# Substitutions in a minibinder against a Phytoplasma lysidine-tRNA(Ile) synthetase C-terminal domain-containing protein

A phenylalanine on one of the target's β-strands gave this binding site an aromatic landmark, with a tyrosine on one side of it in the sequence and a pair of histidines on the other. The target was a lysidine-tRNA(Ile) synthetase C-terminal domain-containing protein from Phytoplasma, possibly a single domain of it, and the binder was an 88-residue miniprotein. All structures and binding effects described here were computed, and none was measured.

Target sequence: MNIVIQKNIILVLLERKKINKNFVLINNIITLLNNKNKPYFEMKLNDQWQISKKYYKWQLTSVVRTENNINTLKTILYFHHDHKIYPSHMIQKEIFYSNGQIIFPLIIRTRRSGDVLQFKFGKQKLKKFLINRKIPITQRQKLLLIADQTQKIIWIPYLYCNETLGEGKIITLAVEAPKIFKYCVI

Starting binder: MRKVFATFELIPRLKNGEVTASVSLDEDGEILEAYFLIPLDENEIILAENLEQAKKVAKERGMSEPAREFIKDALEIAKELFRAIYGR

Modelled complex:
């Protein structure tokens, strides 16, 4: 891409996001975007936005992180409406379903009293399932699962995938393998 | 479905990380999909599979004006970034 065109596009973005534009900032952004020897970088644009480069491929992430962000969303969950292959360090699963069998939005949560798992041959209480798998009680309390709006459990990374949802549609779910999932290895 | 060419992970500086977006585009810079992560508390996260779901969740939960503004703008922000980086 022509460097003059890159500068003009960056100027428009900075102006639209009310970022202080100056010659030094624009040239720093262009230099970082073109630096092939630095596979990762982050650059704060203002109090709300940053620009970053991750991994070997060109993937631009506009990231504005606050110091008060205490949620567990640290990019642990990924979603795609079709087949997708995620990097090998992630745990992924394709979920097959028919219309009406998954009620969106999805919920990522810990277990609740009365949770059940669906199998082709019947249902089993989640508590019994975890006991039968000899999952330690401290890990049971930290276990993350994905459910739909009706609290139907769709996927528990490493442990369970709902195969009773029918066919015709596919979603791919992926999680980074955090320490809490490591304790739940089958 | 067309192949994903670029994915932008948008994480605005909001109080308590109220919402983030992931926007995927094809090689022509057209939106293929976008999903939103909305934390409810320390152990619960809503995944809205598209913009309209995210808007409904934001309204029902009384999310802040900056969070609602981000949800409205997320797709256009991603398209602008795509144009800026790939010149398309």
């Amino acid at each position: 891409m022509n460097i003059v065109i890159q500068k003009n596009i960056i100027l428009v973005l900075l102006e639209r996001k009310k970022i202080n534009k100056n010659f030094v900032l624009i040239n720093n952004i262009i230099t970082l975007l073109n630096n092939k020897n630095k596979p990762y970088f982050e650059m704060k644009l203002n109090d709300q936005w940053q620009i970053s480069k991750k991994y070997y491929k060109w993937q631009l992430t506009s990231v504005v992180r606050t110091e008060n962000n205490i949620n567990t969303l640290k990019t642990i969950l990924y979603f795609h409406h079709d087949h997708k292959i995620y990097p090998s360090h992630m745990i992924q699963k394709e979920i097959f379903y028919s219309n009406g069998q998954i009620i969106f939005p999805l919920i990522i949560r810990t277990r609740r009293s009365g949770d059940v798992l669906q199998f082709k041959f019947g249902k089993q209480k989640l508590k019994k399932f975890l006991i039968n798998r000899k999952i330690p009680i401290t890990q049971r309390q930290k276990l993350l699962l994905i459910a739909d709006q009706t609290q139907k459990i769709i996927w528990i990374p490493y442990l369970y995938c709902n195969e009773t949802l029918g066919e015709g549609k596919i979603i791919t779910l992926a999680v980074e393998a955090p320490k809490i999932f490591k304790y739940c290895v089958i | 479905m067309r192949k994903v060419f670029a994915t932008f992970e948008l994480i605005p500086r909001l109080k308590n990380g109220e919402v983030t977006a992931s926007v995927s585009l094809d090689e022509d810079g057209e939106i293929l999909e976008a999903y939103f992560l909305i934390p409810l508390d320390e152990n619960e996260i809503i995944l809205a599979e598209n913009l309209e779901q995210a808007k409904k969740v934001a309204k029902e939960r009384g999310m802040s004006e900056p969070a609602r503004e981000f949800i409205k703008d997320a797709l256009e922000i991603a398209k602008e970034l795509f144009r800026a980086i790939y010149g398309r």

In the starting model, binder strands 1 and 4 made backbone hydrogen bonds to the target, at S62 and at L106 and I108 respectively. The phenylalanine, target F79, lay against binder Y35, L47 and E49. Each variant was made from the best design then available, called the parent sequence, and compared with it. All substitutions were in the binder.

## V4I+L47Y+R83E

V4I+L47Y+R83E ranked far worse, and the starting design remained the parent sequence. The variant could not be placed reliably on the target. In the parent, binder V4 in a loop and R83 in helix 2 only grazed the target, whereas L47 in strand 4 nestled against target L77, F79 and I108. A larger, hydroxyl-bearing tyrosine may have fitted poorly among these nonpolar side chains, although its effect was not separated from the other substitutions.

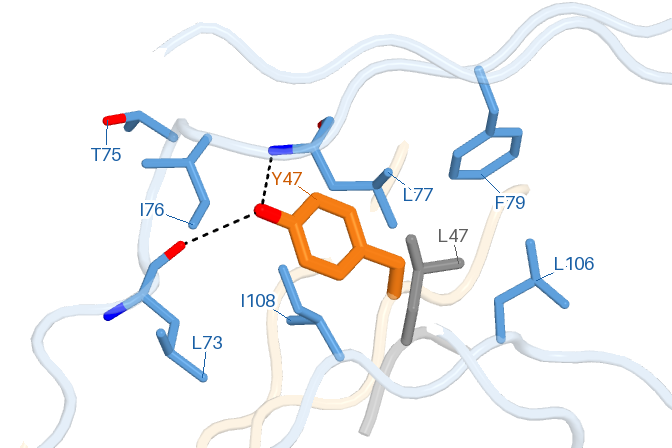
Binder L47Y is shown near target L77, F79, L106 and I108, with the old side chain in gray, the new one in orange and target residues in blue. Dashes in these pictures mark polar contacts in a single prediction; the text counts only contacts that most of the models share.

## R13N+E49P

The predicted effect of R13N+E49P was positive, and this variant became the parent sequence. In strand 1, R13 had reached target Q48 and V64, while the shorter asparagine rested against target S62. Proline at loop position 49 gave up the glutamate's hydrogen bond to target H81 but stayed against F79 and F104, aromatic partners well suited to its nonpolar ring. The binder also shifted, bringing its I45 to target K74 and its I85 to target W58. Either substitution, or the shift accompanying them, could have supplied the gain.

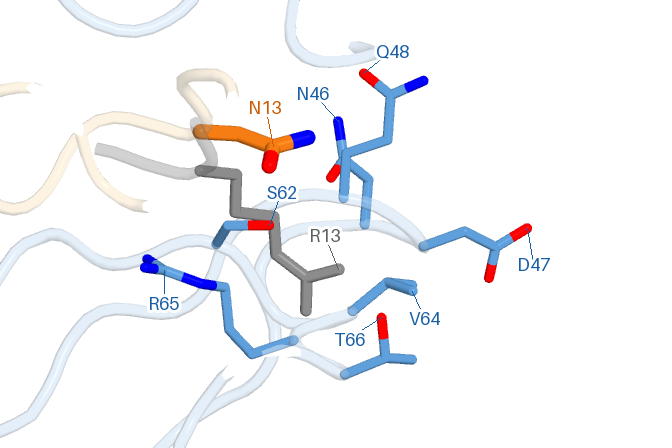
Binder R13N is shown with target Q48, S62 and V64.

## R88Q

R88Q ranked worse and was discarded. Neither arginine nor glutamine at the binder's C-terminus touched the target consistently. The pose nevertheless moved: binder G17 and Y86 lost hydrogen bonds to target K74 and W58, while binder I45 exchanged K74 for target I108 and binder I77 met target K17. The lost bonds may have mattered, but the contacts did not reveal why this substitution disturbed them.

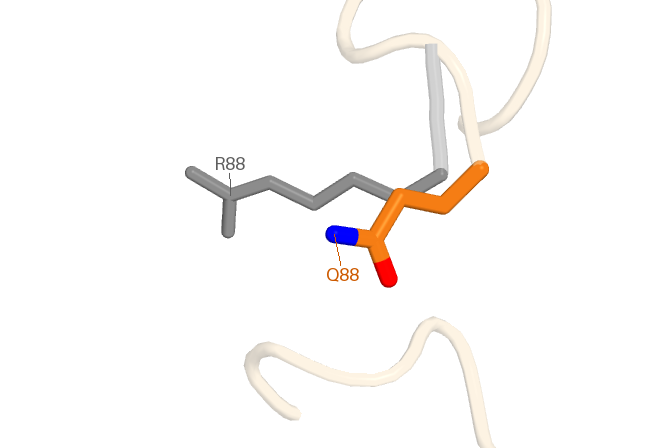
Binder R88Q is shown, with no target residue near enough to draw.

## E9I+E33P+L47F

E9I+E33P+L47F had a strongly negative predicted effect, leaving the parent sequence unchanged. No dependable binding arrangement emerged. Binder E9 in strand 1 had formed a salt bridge with target K57 and a hydrogen bond with Q59, and binder E33 in strand 3 had hydrogen-bonded to target H80 and H81. Neither new side chain could make those bonds, and proline also lacks the backbone NH used in strand pairing. Phenylalanine at binder position 47 added bulk beside target L77 and F79. Any of these changes might have contributed.

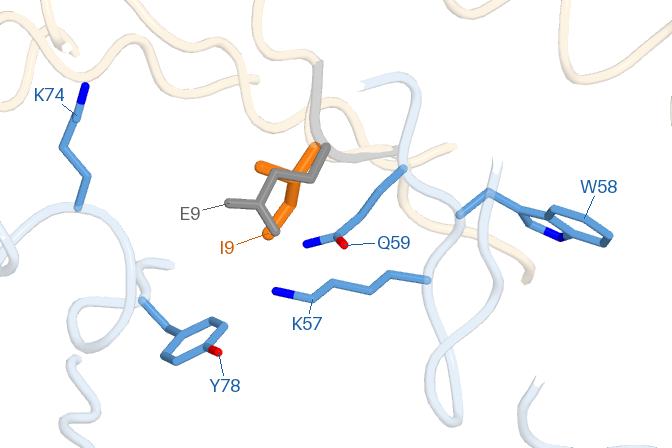
Binder E9I is shown near target K57, W58 and Q59, with the variant laid onto the parent's pose.

## L37V+P39E

The strand 3 pair L37V+P39E ranked worse and was not kept. Valine preserved the leucine's contact with target K74. Glutamate at position 39 also stayed against K74 and exchanged target N71 for I70, but formed no salt bridge with the lysine. Nearby, binder E44 lost its contact with target R109, and binder I45 moved from target K74 to I108. The added charge thus appeared to bring little in return for disturbing strand 4, though the smaller valine could also have been responsible.

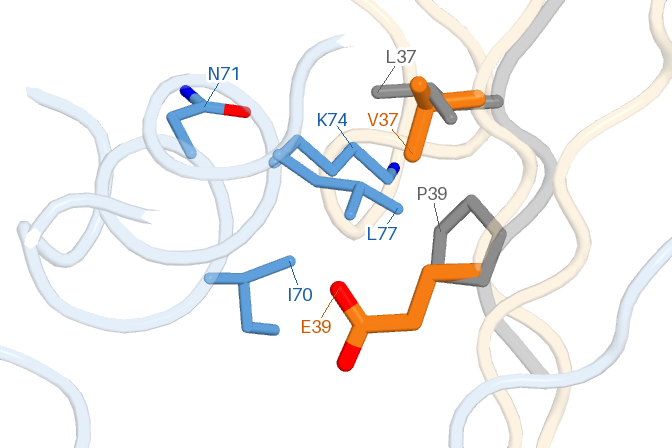
Binder L37V and P39E are shown with target I70, N71, K74 and L77.

## Q53M

With Q53M the design ranked better, and the methionine was carried forward. The glutamine in helix 1 had only brushed target F104 and P105, whereas methionine settled against both. Its flexible, nonpolar side chain probably covered these rings more effectively than a polar amide could. Because the substitution was made alone, the predicted gain could be assigned to it.

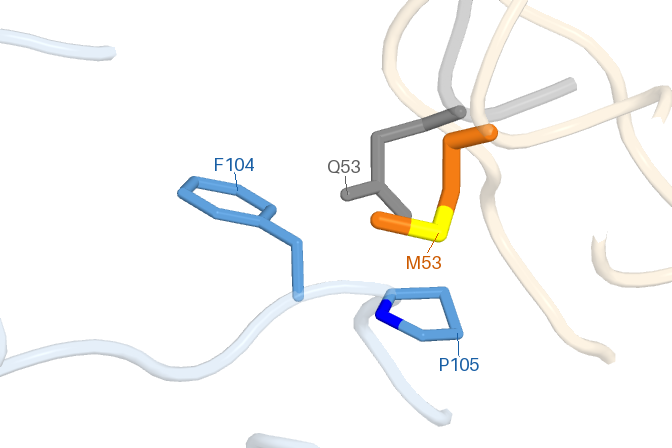
Binder Q53M is shown with target F104 and P105.

## K56R

K56R left the ranking about where it was, so the lysine stayed. Neither basic side chain at this helix 1 position made lasting contact with the target. Binder P39 lost its contact with target K74 at no evident cost. Such a result was consistent with a charge-preserving change outside the interface.

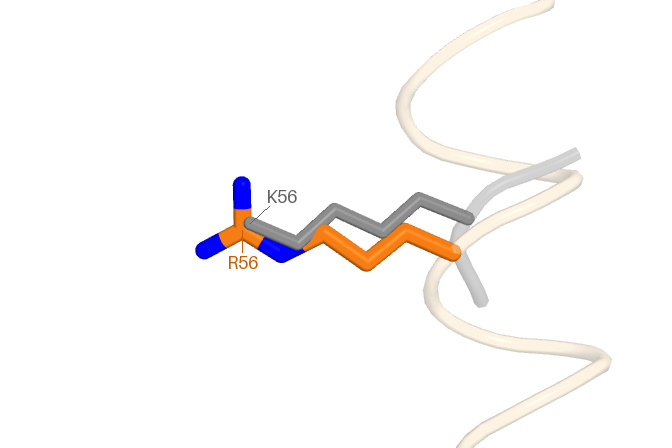
Binder K56R is shown, with no target residue within drawing range.

## A84L

The predicted effect of A84L was neutral, and it was not adopted. In this parent sequence the helix 2 alanine had no stable target partner, while leucine reached target I9, I10 and L33. The pairing was chemically reasonable, yet the extra hydrophobic contact brought no advantage, for reasons the contacts alone did not show.

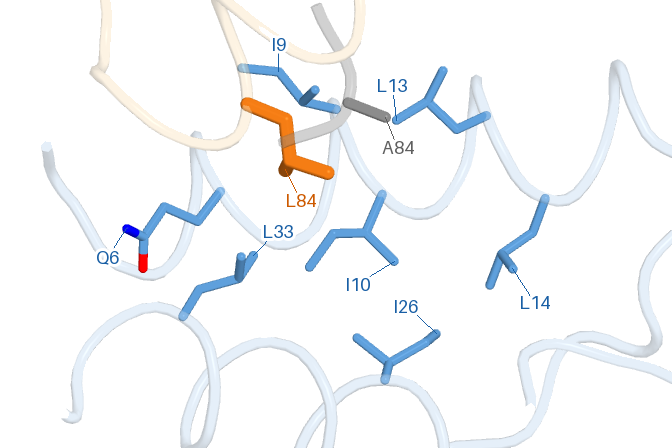
Binder A84L is shown with target I9, I10 and L33.

## I11L+E33I

I11L+E33I ranked far worse and was dropped. In strand 1, leucine retained the isoleucine's contact with target T61 and backbone bond to L60, and added a backbone bond to S62. In strand 3, isoleucine lay against target Y78, F79 and H80, but the glutamate's hydrogen bonds to H80 and H81 were gone. Binder T20 and P39 also left target K74, while binder L47 and E80 gained contacts with target L106 and L13. Losing the polar partner of the histidines seemed the likelier cause, although E33I was not tested alone.

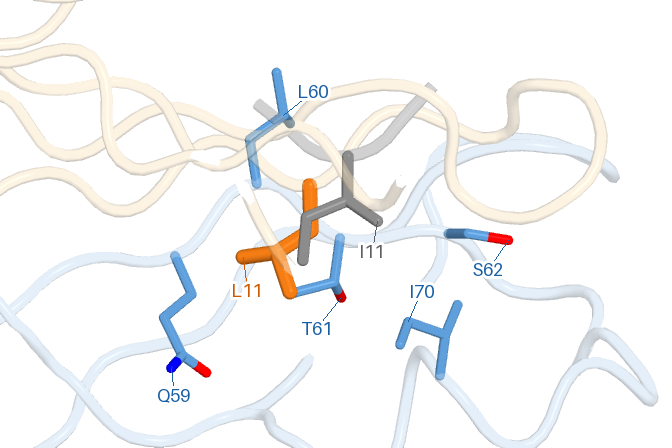
Binder I11L is shown with target Q59, L60, T61 and S62.

## E9I

On its own, E9I had a negative predicted effect, and the glutamate was retained. Isoleucine in strand 1 still touched target Q59 and paired with the backbone of W58. However, the salt bridge to target K57, the hydrogen bond to Q59 and the backbone pairing with L60 all disappeared. Binder Y86 lost its bond to target W58 as well, although binder N13 gained one to target S62. Isoleucine generally favors strands, but here the lysine and glutamine opposite apparently called for a charged hydrogen-bond acceptor.

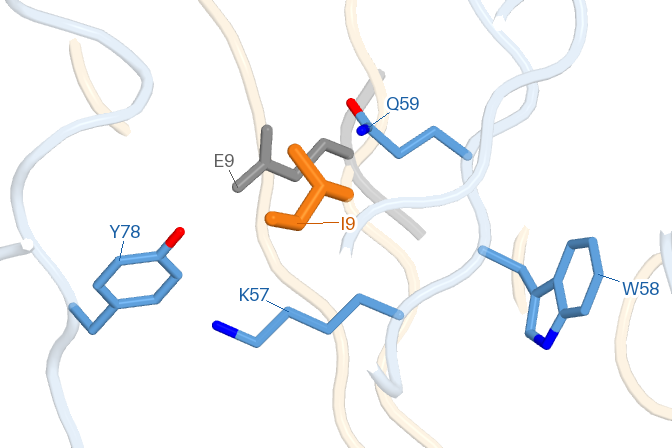
Binder E9I is shown with target K57, W58, Q59 and Y78.

## L37Q

L37Q ranked far worse, and the parent sequence kept its leucine. Glutamine in strand 3 traded contact with target K74 for a hydrogen bond to the backbone of target L77. Binder T20, E44 and I45 simultaneously lost their respective contacts with target K74, I107 and L73. Leucine may therefore have supported the surrounding packing in a way that a polar amide could not. The poorer ranking of the earlier valine-containing variant was compatible with this reading.

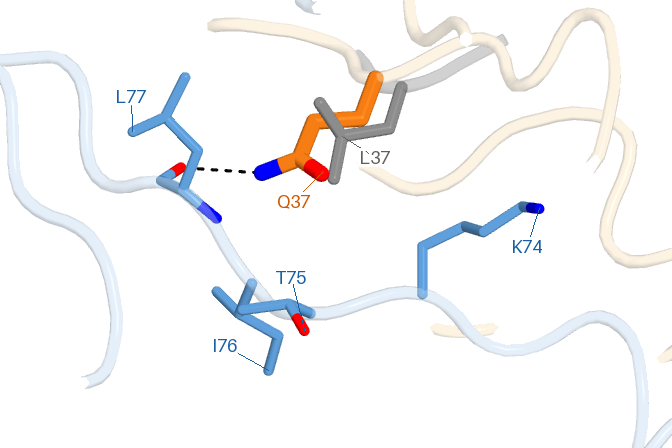
Binder L37Q is shown with target K74, T75, I76 and L77.

## I45D+P49L

For I45D+P49L the predicted effect was strongly negative, and neither substitution was kept. The position of the binder on the target became uncertain. In the parent, binder I45 in strand 4 had rested against target L73 and K74 while pairing with the backbone of I108. Aspartate, which disfavors strands, would have put a charge into this largely nonpolar setting. Leucine at loop position 49 remained chemically suited to target F79 and F104 but removed the proline's backbone restraint. Their separate effects were unknown.

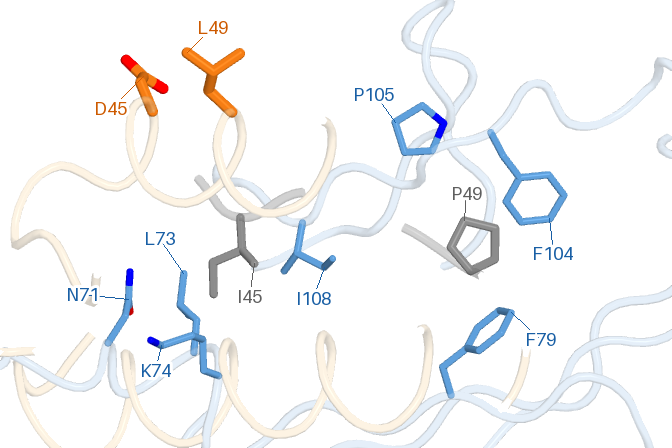
Binder I45D and P49L are shown near target L73, K74, F79, F104 and I108, with the variant superimposed on the parent's pose.

## P12L+S24E+I46M

P12L+S24E+I46M ranked better and became the new parent sequence. In strand 1, leucine lay against target W49, which proline had scarcely reached. In strand 2, serine had lacked a regular partner, whereas glutamate hydrogen-bonded to target H80 and formed a salt bridge with K84. Methionine in strand 4 maintained the isoleucine's contact with target P105.

The pose shifted too. Binder N13 replaced its packing against target S62 with further hydrogen bonds to it and reached target V64, while binder T20 left target K74 and binder E33 lost its bond to target H80. The new aromatic contact and charge pair were both plausible sources of the gain, but no substitution was isolated.

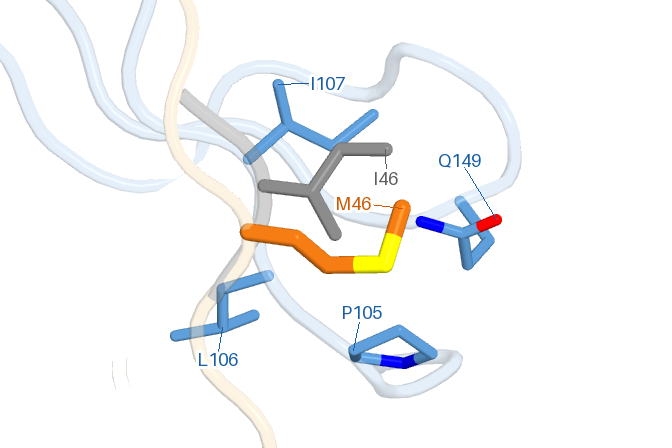
Binder I46M is shown with target P105, L106, I107 and Q149.

## I45L

I45L ranked about the same, so isoleucine was kept. Both isomers in strand 4 contacted target L73 and I108 and paired with the I108 backbone. Binder E18 gained a salt bridge to target K74, while binder N13 lost a hydrogen bond to target S62. The position appeared to accept either branching pattern in a nonpolar side chain of this size.

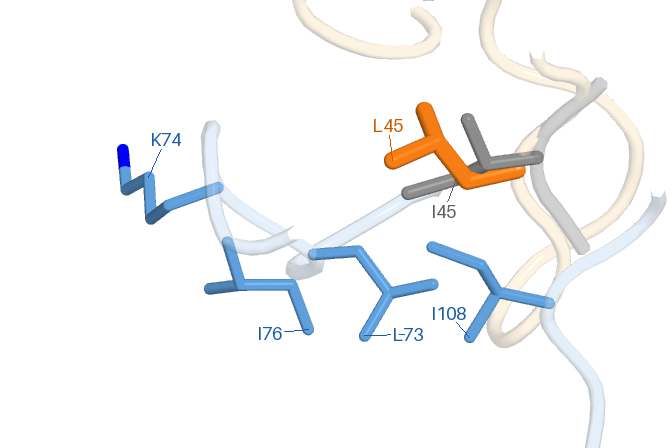
Binder I45L is shown with target L73, K74, I76 and I108.

## E80F

E80F made no appreciable difference to the ranking and was not carried forward. The helix 2 glutamate had no persistent target contact in this parent, and phenylalanine only skimmed target I10. The ring probably covered too little surface to matter.

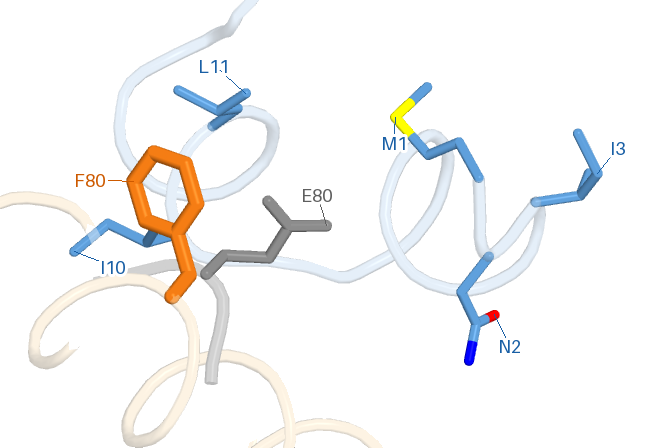
Binder E80F is shown with target M1, I3, I10 and L11.

## The best design

The best design overall carried P12L+R13N+S24E+I46M+E49P+Q53M. It ranked far better than the starting design, and its interface was predicted with confidence.

Final binder: MRKVFATFELILNLKNGEVTASVELDEDGEILEAYFLIPLDENEIMLAPNLEMAKKVAKERGMSEPAREFIKDALEIAKELFRAIYGR

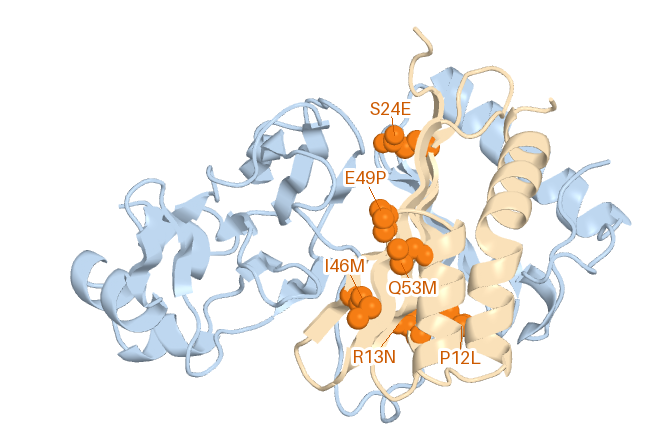
The whole final complex is shown with the target in pale blue, the binder in pale orange and side chains that differ from the start as orange spheres.

## What the predictions favored

The predictions favored a binder that paired backbones with the target in two places: strand 1 along target Y56 to S62, and strand 4 along target L106 to I108. Nonpolar side chains accompanied the second pairing. These were isoleucine or leucine at binder position 45 against target L73 and I108, leucine at 47 against target L77 and F79, and leucine at 37 near target K74 and T75. Methionine at 53 was preferred to glutamine over target F104 and P105. Binder L12 against target W49, M46 against P105 and P49 against F79 and F104 also suited their partners, although each arrived with other substitutions.

The polar parts of the site favored glutamate, most clearly at binder position 9 opposite target K57 and Q59. With less direct support, glutamates at 24 and 33 suited target H80, H81 and K84, and asparagine at 13 suited target S62.

The clearest substitutions to avoid were E9I, L37Q and, for less obvious reasons, R88Q. Aromatic residues at binder position 47, aspartate at 45 and loss of the glutamate at 33 were also suspect, having appeared only in combinations that ranked far worse. Larger hydrophobic side chains at binder positions 80 and 84, facing the target's N-terminal region, offered no predicted benefit.